User: How can a nanobody grip a helical surface that offers mostly small or greasy side chains, a few charges and some exposed backbone? The target is a YerC/YecD family TrpR-related protein from Lysobacter niastensis.

Target sequence: MKRRAQEVDAAEDPMGSLAAAFAGLRSTAQIKAFLEDLCTPAELESMTDRWRVVPLLAEGVPYREIHERTAVSVTTIGRVARTLERGAGGYAAAMARHTKRSR

Starting nanobody: QVQLQESGGGLVQPGGSLRLSCAASGTDSPINFGGWYRQAPGKERELVASILSNGRTYYAESVEGRFTISRDNVKNTLYLQMNSLKPEDTAMYYCRDIVRDSWGQGTQVTVSS

Predicted complex (target, then binder):
Amino acid sequence: MKRRAQEVDAAEDPMGSLAAAFAGLRSTAQIKAFLEDLCTPAELESMTDRWRVVPLLAEGVPYREIHERTAVSVTTIGRVARTLERGAGGYAAAMARHTKRSR
Amino acid sequence: QVQLQESGGGLVQPGGSLRLSCAASGTDSPINFGGWYRQAPGKERELVASILSNGRTYYAESVEGRFTISRDNVKNTLYLQMNSLKPEDTAMYYCRDIVRDSWGQGTQVTVSS
């Protein structure tokens, strides 16, 4: 049986393997536990800072006000803004997620 | 406070087109991150398309190439142009201001012969 040329095993795609692990988790609690095991506290603070900034930028809040509200540096805010503009689209996907709400 | 009202749904034959509109009221601020979602009977509501304030757009794979999201900041209105419609596109379509997490009441799109 011949092997397909475009198949790549998980060992050759470590970022894909990590993403698949996240995709296999079913709850916020499981994902939080995985992040806590995976990351140092400093890494978690950095990631949560970036995430806090994302919806504020999407809302159009000026950088100075975002900094005042979050204490996140203007440098970090600018990096997040550039990622929203030119990045992979992950922030937009995360913001647009829908969970059913009774309202 | 923001109120969203969809319009433009209806009955259309396969291969046809519809343009949905979503007018925002109750605020002077534009929809900075807007989206269209759909829900077929018995199914989960799903994202169809979204647009950021800088014009960057995102589409569900099932509609890419056929649907186009756009907006008019003067009218504070979000649009979904739907071309090459298929029976599988039959659903209630909802507009959402994603940042404010505000939803319209929906407009029905039915694609059948």
């Amino acid at each position: 049986m011949k092997r397909r040329a475009q198949e790549v095993d998980a060992a050759e795609d470590p970022m894909g393997s990590l993403a698949a692990a996240f995709a296999g988790l079913r709850s916020t609690a499981q994902i939080k536990a995985f992040l806590e095991d995976l990351c140092t506290p400093a890494e978690l603070e950095s990631m949560t800072d970036r995430w806090r900034v994302v919806p504020l930028l999407a809302e159009g809040v000026p950088y100075r006000e975002i900094h005042e509200r979050t204490a996140v540096s203007v440098t970090t805010i600018g990096r997040v803004a550039r990622t929203l503009e030119r990045g992979a689209g992950g922030y937009a996907a995360a913001m647009a997620r829908h969970t059913k709400r009774s309202r | 406070q923001v109120q969203l009202q969809e319009s433009g749904g209806g009955l259309v034959q396969p291969g046809g087109s519809l343009r949905l509109s979503c007018a925002a009221s109750g605020t002077d601020s534009p929809i900075n991150f807007g989206g269209w979602y759909r829900q077929a009977p018995g199914k989960e509501r799903e994202l169809v398309a979204s647009i950021l304030s800088n014009g960057r757009t995102y589409y569900a794979e099932s509609v890419e190439g056929r649907f186009t999201i756009s907006r008019d900041n003067v009218k504070n209105t979000l649009y979904l142009q739907m071309n090459s419609l298929k029976p599988e596109d039959t659903a209630m379509y909802y507009c959402r201001d994603i940042v404010r997490d505000s939803w319209g009441q929906g407009t029905q799109v039915t694609v059948s012969s």

Advisor: Such a surface can offer both nonpolar contact and hydrogen bonds. The binding verdicts here come from judging interfaces in predicted structures, so structures and outcomes alike are computed, not measured. Numbering is sequential along each chain, with no antibody scheme. Each mutant is made from and compared with the template, the best design so far.

User: What does Phe33Leu do to binding?

Advisor: Decline, predicted to be large. The binder's Phe33, in CDR1, rests against target Ala92 and Met95, and with leucine no reliable complex emerges. A smaller, branched side chain probably covers this nonpolar patch less well than a flat ring.

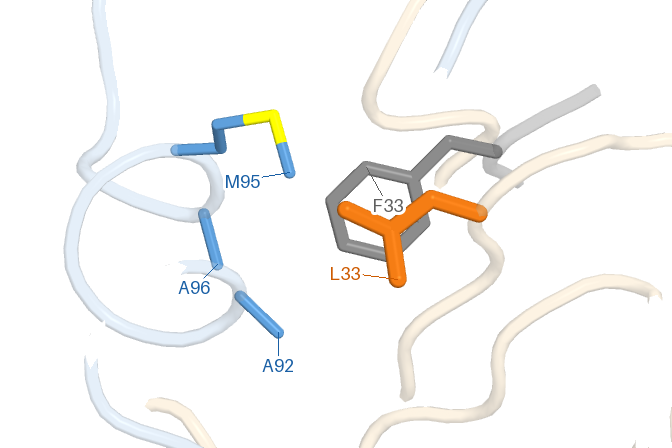
Phe33Leu near target Ala92, Met95 and Ala96, with the old side chain gray, the new one orange and target residues blue. The close-ups each come from a single predicted structure, whose polar contacts are dashed; the description keeps to bonds found in a majority of the models.

User: True or false: with Tyr58Ile/Asp101Glu, the binder falls short of the template.

Advisor: True, predicted binding is far weaker. In CDR2, Tyr58 lies over target Gly89 and Ala92, while Asp101 in CDR3 has no steady contact. The mutant's placement is uncertain. Losing the ring is a plausible cause, but the two mutations cannot be separated.

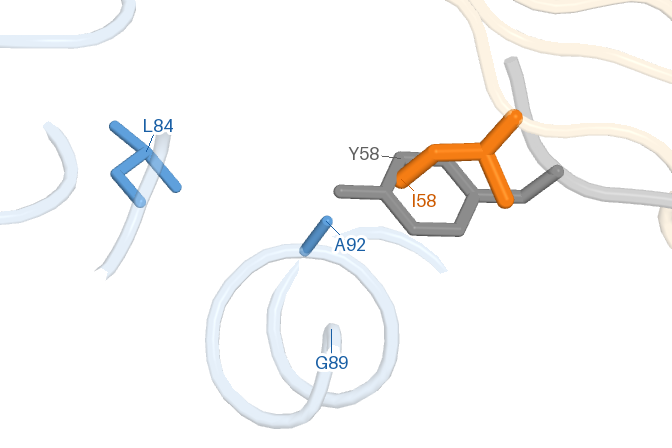
Tyr58Ile near target Leu84, Gly89 and Ala92.

User: What is the expected outcome of Ser53Arg?

Advisor: Likely improved, and it becomes the template. Serine at this CDR2 position has no lasting contact, whereas arginine reaches target Gly60. The binder's Arg56 also gains a hydrogen bond to the backbone of target Glu85. The long side chain may extend the interface and help settle the loop.

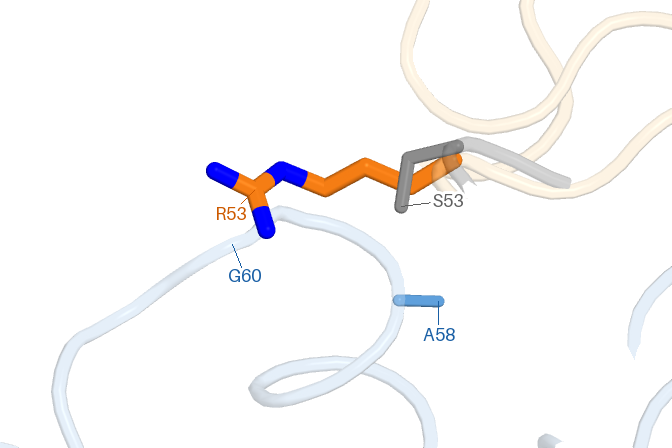
Ser53Arg near target Ala58 and Gly60.

User: How would you sum up Phe33Trp?

Advisor: A steep predicted decline. The phenylalanine's fit against target Ala92 and Met95 gives way to an uncertain docking. Since leucine also does badly, this spot seems to select for size and shape as well as greasiness.

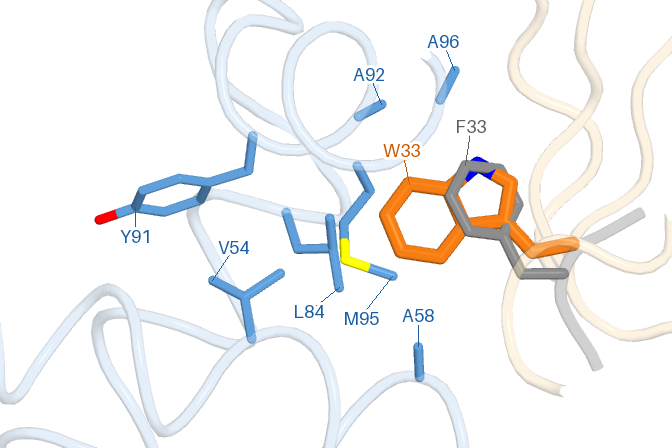
Phe33Trp amid target residues including Ala58, Leu84, Ala92 and Met95.

User: True or false: Leu52Ile weakens binding.

Advisor: True, in the prediction. Both side chains touch target Leu84 from CDR2, so the contacts do not explain the drop. Isoleucine branches closer to the backbone, which may fit less comfortably.

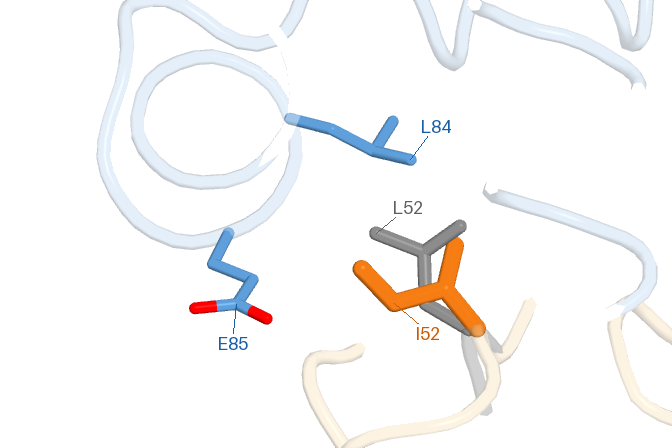
Leu52Ile near target Leu84 and Glu85.

User: What should I expect from Arg56Pro?

Advisor: Likely much impaired. Arg56, in CDR2, hydrogen-bonds to the backbone of target Leu84, Glu85 and Gly87, and leans on Glu85 and Arg86. With proline, no dependable arrangement is found. Proline cannot donate hydrogen bonds, and it may also distort the loop.

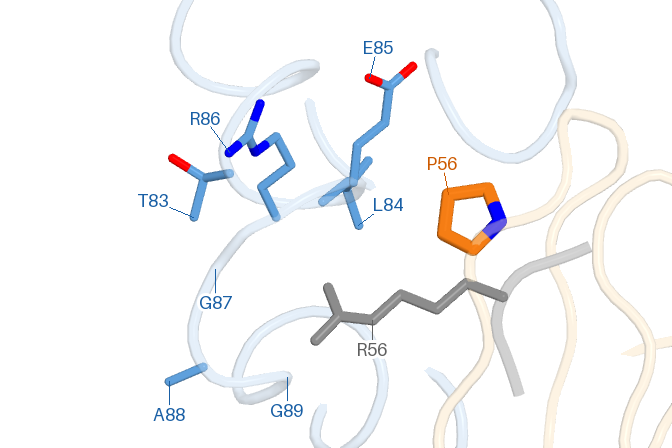
Arg56Pro beside the target stretch from Thr83 to Gly89.

User: Give me a word for Arg53Ala.

Advisor: Decline, a large one as modelled. Arg53 touches target Gly60, and the alanine mutant has no clear docking. Alanine lacks the reach, but so does the starting serine, which still gives a defined complex. That one contact is therefore unlikely to be the whole explanation.

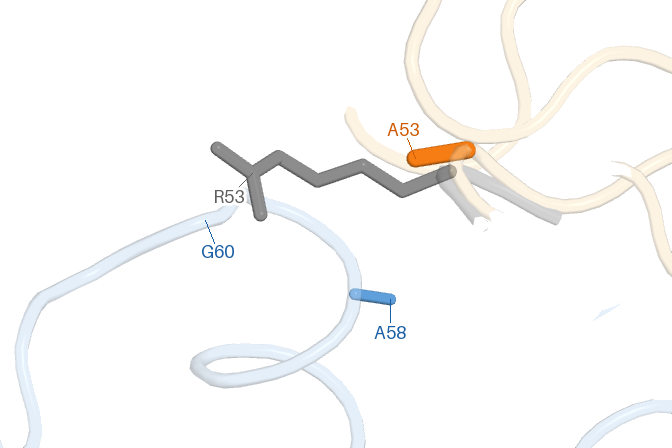
Arg53Ala near target Ala58 and Gly60.

User: True or false: Leu52Tyr binds less well than the template.

Advisor: True, predicted binding is weaker. Tyrosine keeps the contact with target Leu84, adds Ala58 and Glu85, and hydrogen-bonds to Glu85. The binder's Asn32 and Arg53 gain hydrogen bonds to the target's Ala58 backbone, and Phe33 reaches target Ala96.

However, Asn32 stops resting on target Glu59, Arg53 leaves target Gly60, and Arg56 loses its bond to the target's Leu84 backbone. The bulky ring seems to win contacts by displacing its neighbours from better ones.

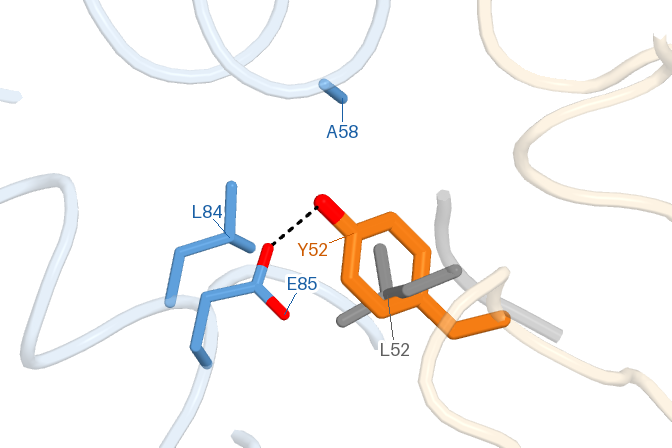
Leu52Tyr near target Ala58, Leu84 and Glu85.

User: What is the forecast for Asn54Asp?

Advisor: Likely far poorer binding. Asn54, in CDR2, only grazes target Glu85, yet with aspartate the binder has no trustworthy placement. The shapes are similar, so repulsion between two carboxylates is a reasonable inference.

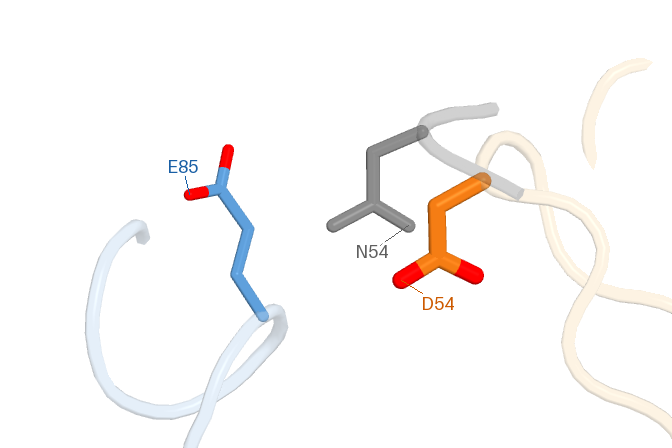
Asn54Asp beside target Glu85.

User: Briefly, what comes of Arg96Phe?

Advisor: A sharp predicted decline. The binder's Arg96, in CDR3, hydrogen-bonds to the backbone of target Ala96 and Arg97, at a helix end where carbonyls tend to be available. Phenylalanine has no side-chain donors, which may be why no convincing complex forms.

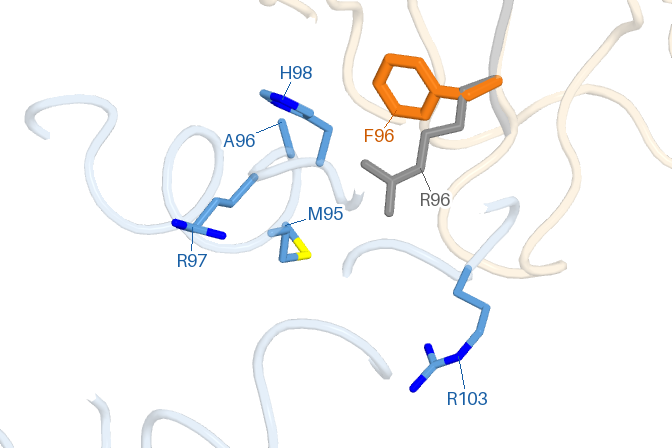
Arg96Phe laid onto the earlier design's pose, near target Met95, Ala96, Arg97 and His98.

User: True or false: Ile98Asn costs affinity.

Advisor: True, and the predicted cost is large. Ile98, in CDR3, nestles against target Met95 and Ala96, while the asparagine mutant cannot be placed reliably. An amide probably gives up water here without finding a polar partner.

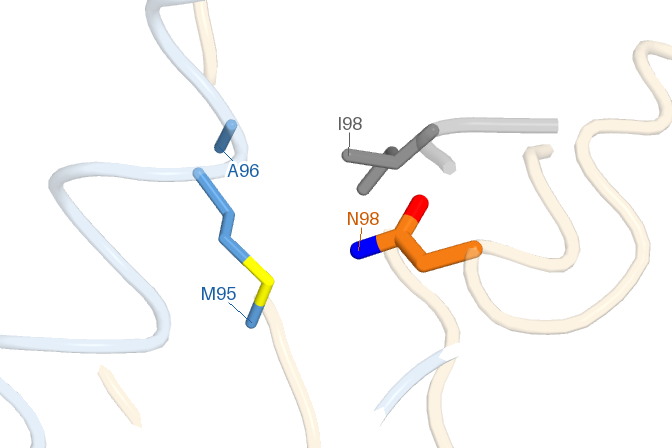
Ile98Asn near target Met95 and Ala96.

User: How is Arg56Gly/Val99Ile expected to compare?

Advisor: Likely much worse. Glycine removes the side chain that bonds to the backbone of target Leu84, Glu85 and Gly87. Isoleucine enlarges Val99, which sits in CDR3 against target Ala58 and Glu59. The docking becomes uncertain, and either mutation could contribute.

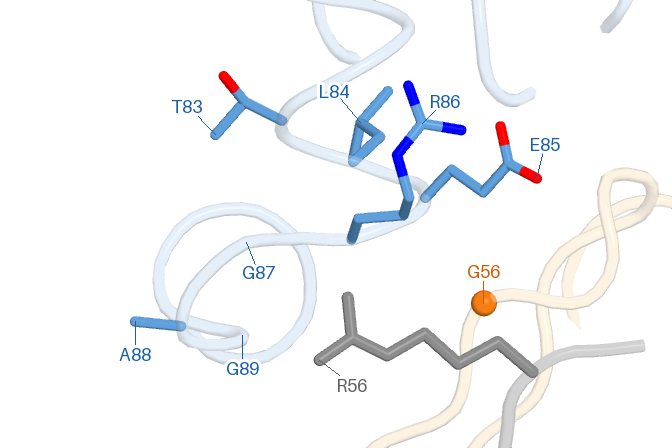
Arg56Gly beside the target stretch from Thr83 to Gly89.

User: What is the short verdict on Tyr58Phe?

Advisor: Improvement, as predicted, and this is the new template. The ring still covers target Gly89 and Ala92, so the hydroxyl appears dispensable, and a purely nonpolar ring may suit these small residues better. The contacts alone do not show why it gains, since the binder's Arg56 also loses its bond to the target's Glu85 backbone.

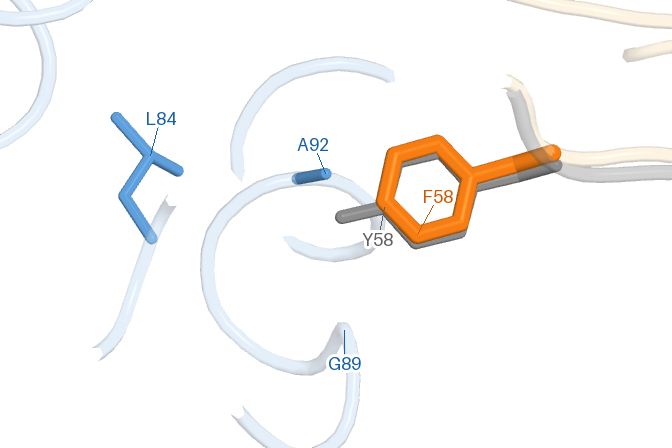
Tyr58Phe near target Leu84, Gly89 and Ala92.

User: True or false: Ile98Ala lowers binding.

Advisor: True, by a wide predicted margin. Isoleucine's contact with target Met95 and Ala96 is replaced by no well-defined interface. Taken with the asparagine result, this suggests the position needs both nonpolar character and bulk.

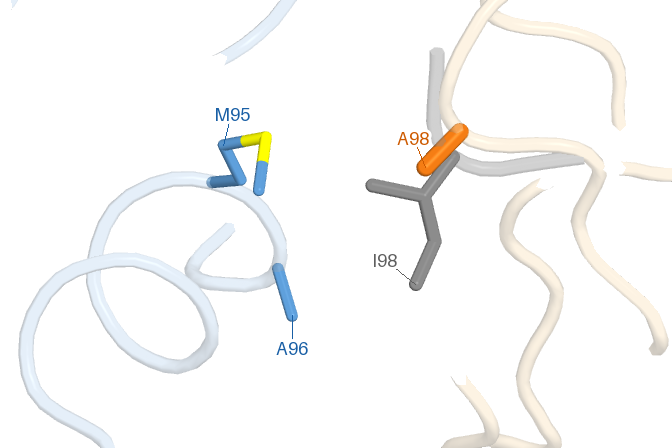
Ile98Ala laid onto the earlier design's pose, near target Met95 and Ala96.

User: What is the outlook for Pro30Ser/Asn54Arg?

Advisor: Likely improved, so both mutations enter the template. Position 30, in CDR1, has no steady target contact before or after. Arg54 lies against target Glu85, which asparagine only brushes, while the binder's Val99 loses touch with target Ala58. Charge attraction would fit the aspartate result, but serine could also help by altering CDR1, so neither earns sole credit.

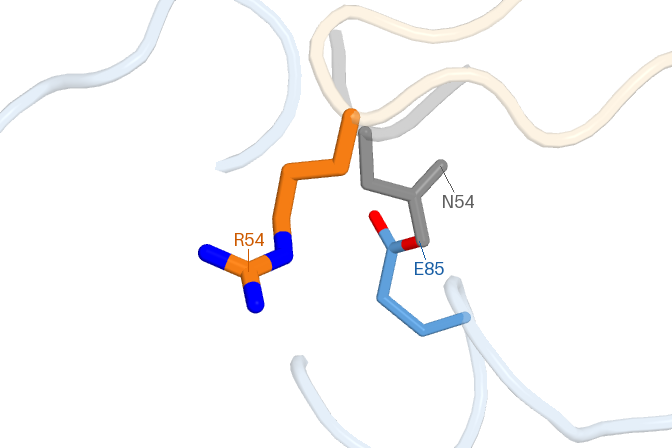
Asn54Arg beside target Glu85.

User: A verdict on Leu52Phe?

Advisor: Decline, according to the prediction. Phenylalanine keeps target Leu84 and adds Ala92 and Met95, and the binder's Val99 regains target Ala58. But Arg53 leaves target Gly60, and Arg54 leaves target Glu85. As with tyrosine, a ring here seems to unsettle the rest of CDR2.

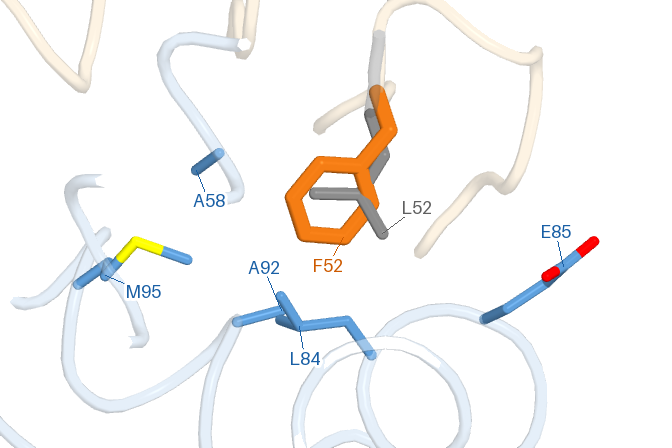
Leu52Phe near target Ala58, Leu84, Glu85, Ala92 and Met95.

User: True or false: on the present template, Arg56Gly/Val99Ile reduces binding.

Advisor: True, predicted binding is much weaker. This time the binder docks, in a shifted position. Arg56's bonds to the backbone of target Leu84 and Gly87 give way to a bond from the glycine's backbone to target Glu85. Ile99 touches target Ala58 as well as Glu59, and Leu52 gains target Glu85, but Ile98 loses target Met95. The new contacts apparently fail to repay the losses, though the blame cannot be divided between the mutations.

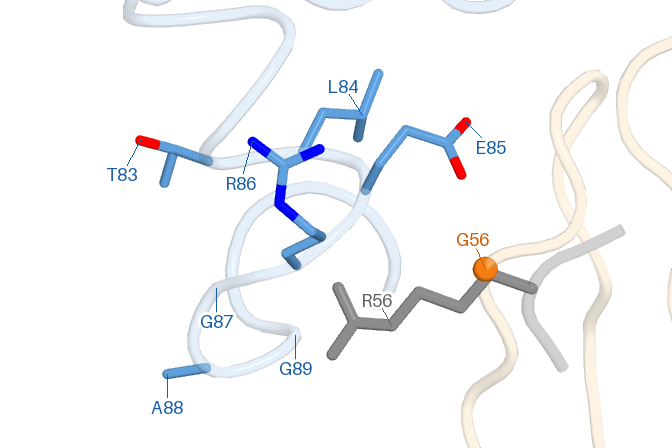
Arg56Gly near target Leu84, Glu85 and Gly87.

User: What is expected of Asn32Lys/Arg56Leu?

Advisor: Likely severely impaired. Asn32, in CDR1, rests on target Glu59 and hydrogen-bonds to its backbone, while Arg56 bonds to the backbone of target Leu84 and Gly87. The mutant has no credible docking. Leucine's side chain cannot make those bonds and lysine may be too long for asparagine's role, but neither is tested alone.

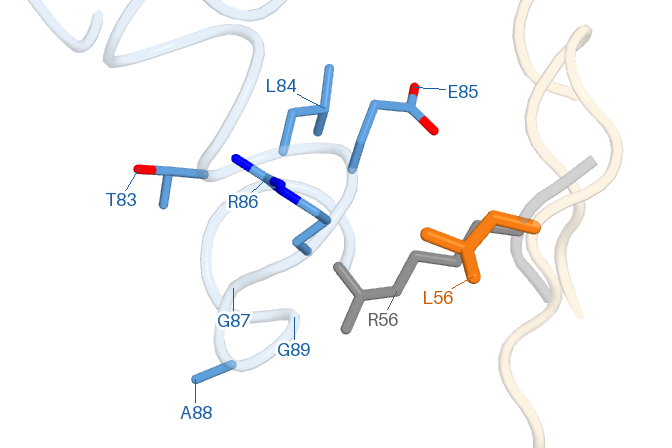
Asn32Lys/Arg56Leu at position 56, laid onto the earlier design's pose beside target Thr83 to Gly89.

User: Which design comes out best overall?

Advisor: The one carrying Pro30Ser/Ser53Arg/Asn54Arg/Tyr58Phe. It is predicted to bind far better than the start, with a confidently modelled interface.

Final sequence: QVQLQESGGGLVQPGGSLRLSCAASGTDSSINFGGWYRQAPGKERELVASILRRGRTFYAESVEGRFTISRDNVKNTLYLQMNSLKPEDTAMYYCRDIVRDSWGQGTQVTVSS

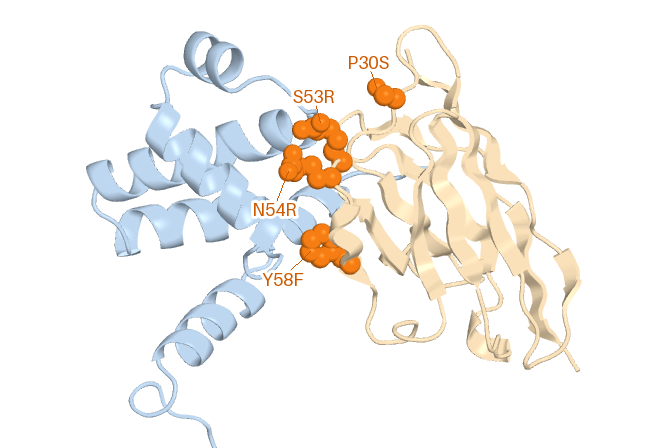
The whole final complex, with the target pale blue, the binder pale orange and side chains that differ from the start as orange spheres.

User: What does this target want from a binder?

Advisor: The predictions favor a closely fitted nonpolar centre. The binder's Phe33 covers target Ala58, Ala92 and Met95, Ile98 meets Met95 and Ala96, Leu52 meets Leu84, and Phe58 lies over Gly89 and Ala92.

Around that centre, they favor hydrogen-bond donors aimed at the target's backbone: Arg56 to Leu84 and Gly87, Arg96 to Ala96, and Asn32 to Glu59. Arg53 extends the edge to target Gly60, and Arg54 suits target Glu85, although its benefit is seen only alongside Ser30. Val99 touches target Glu59. The framework contributes too, with Tyr37 and Leu47 at target Ala96 and Arg45 and Trp103 at target His98, but these go untested.

The predictions argue against resizing Phe33, putting isoleucine or a ring at 52, making 98 small or polar, placing an acid at 54, or giving up arginine at 53, 56 or 96. They also discourage adding contacts that dislodge the ones already there.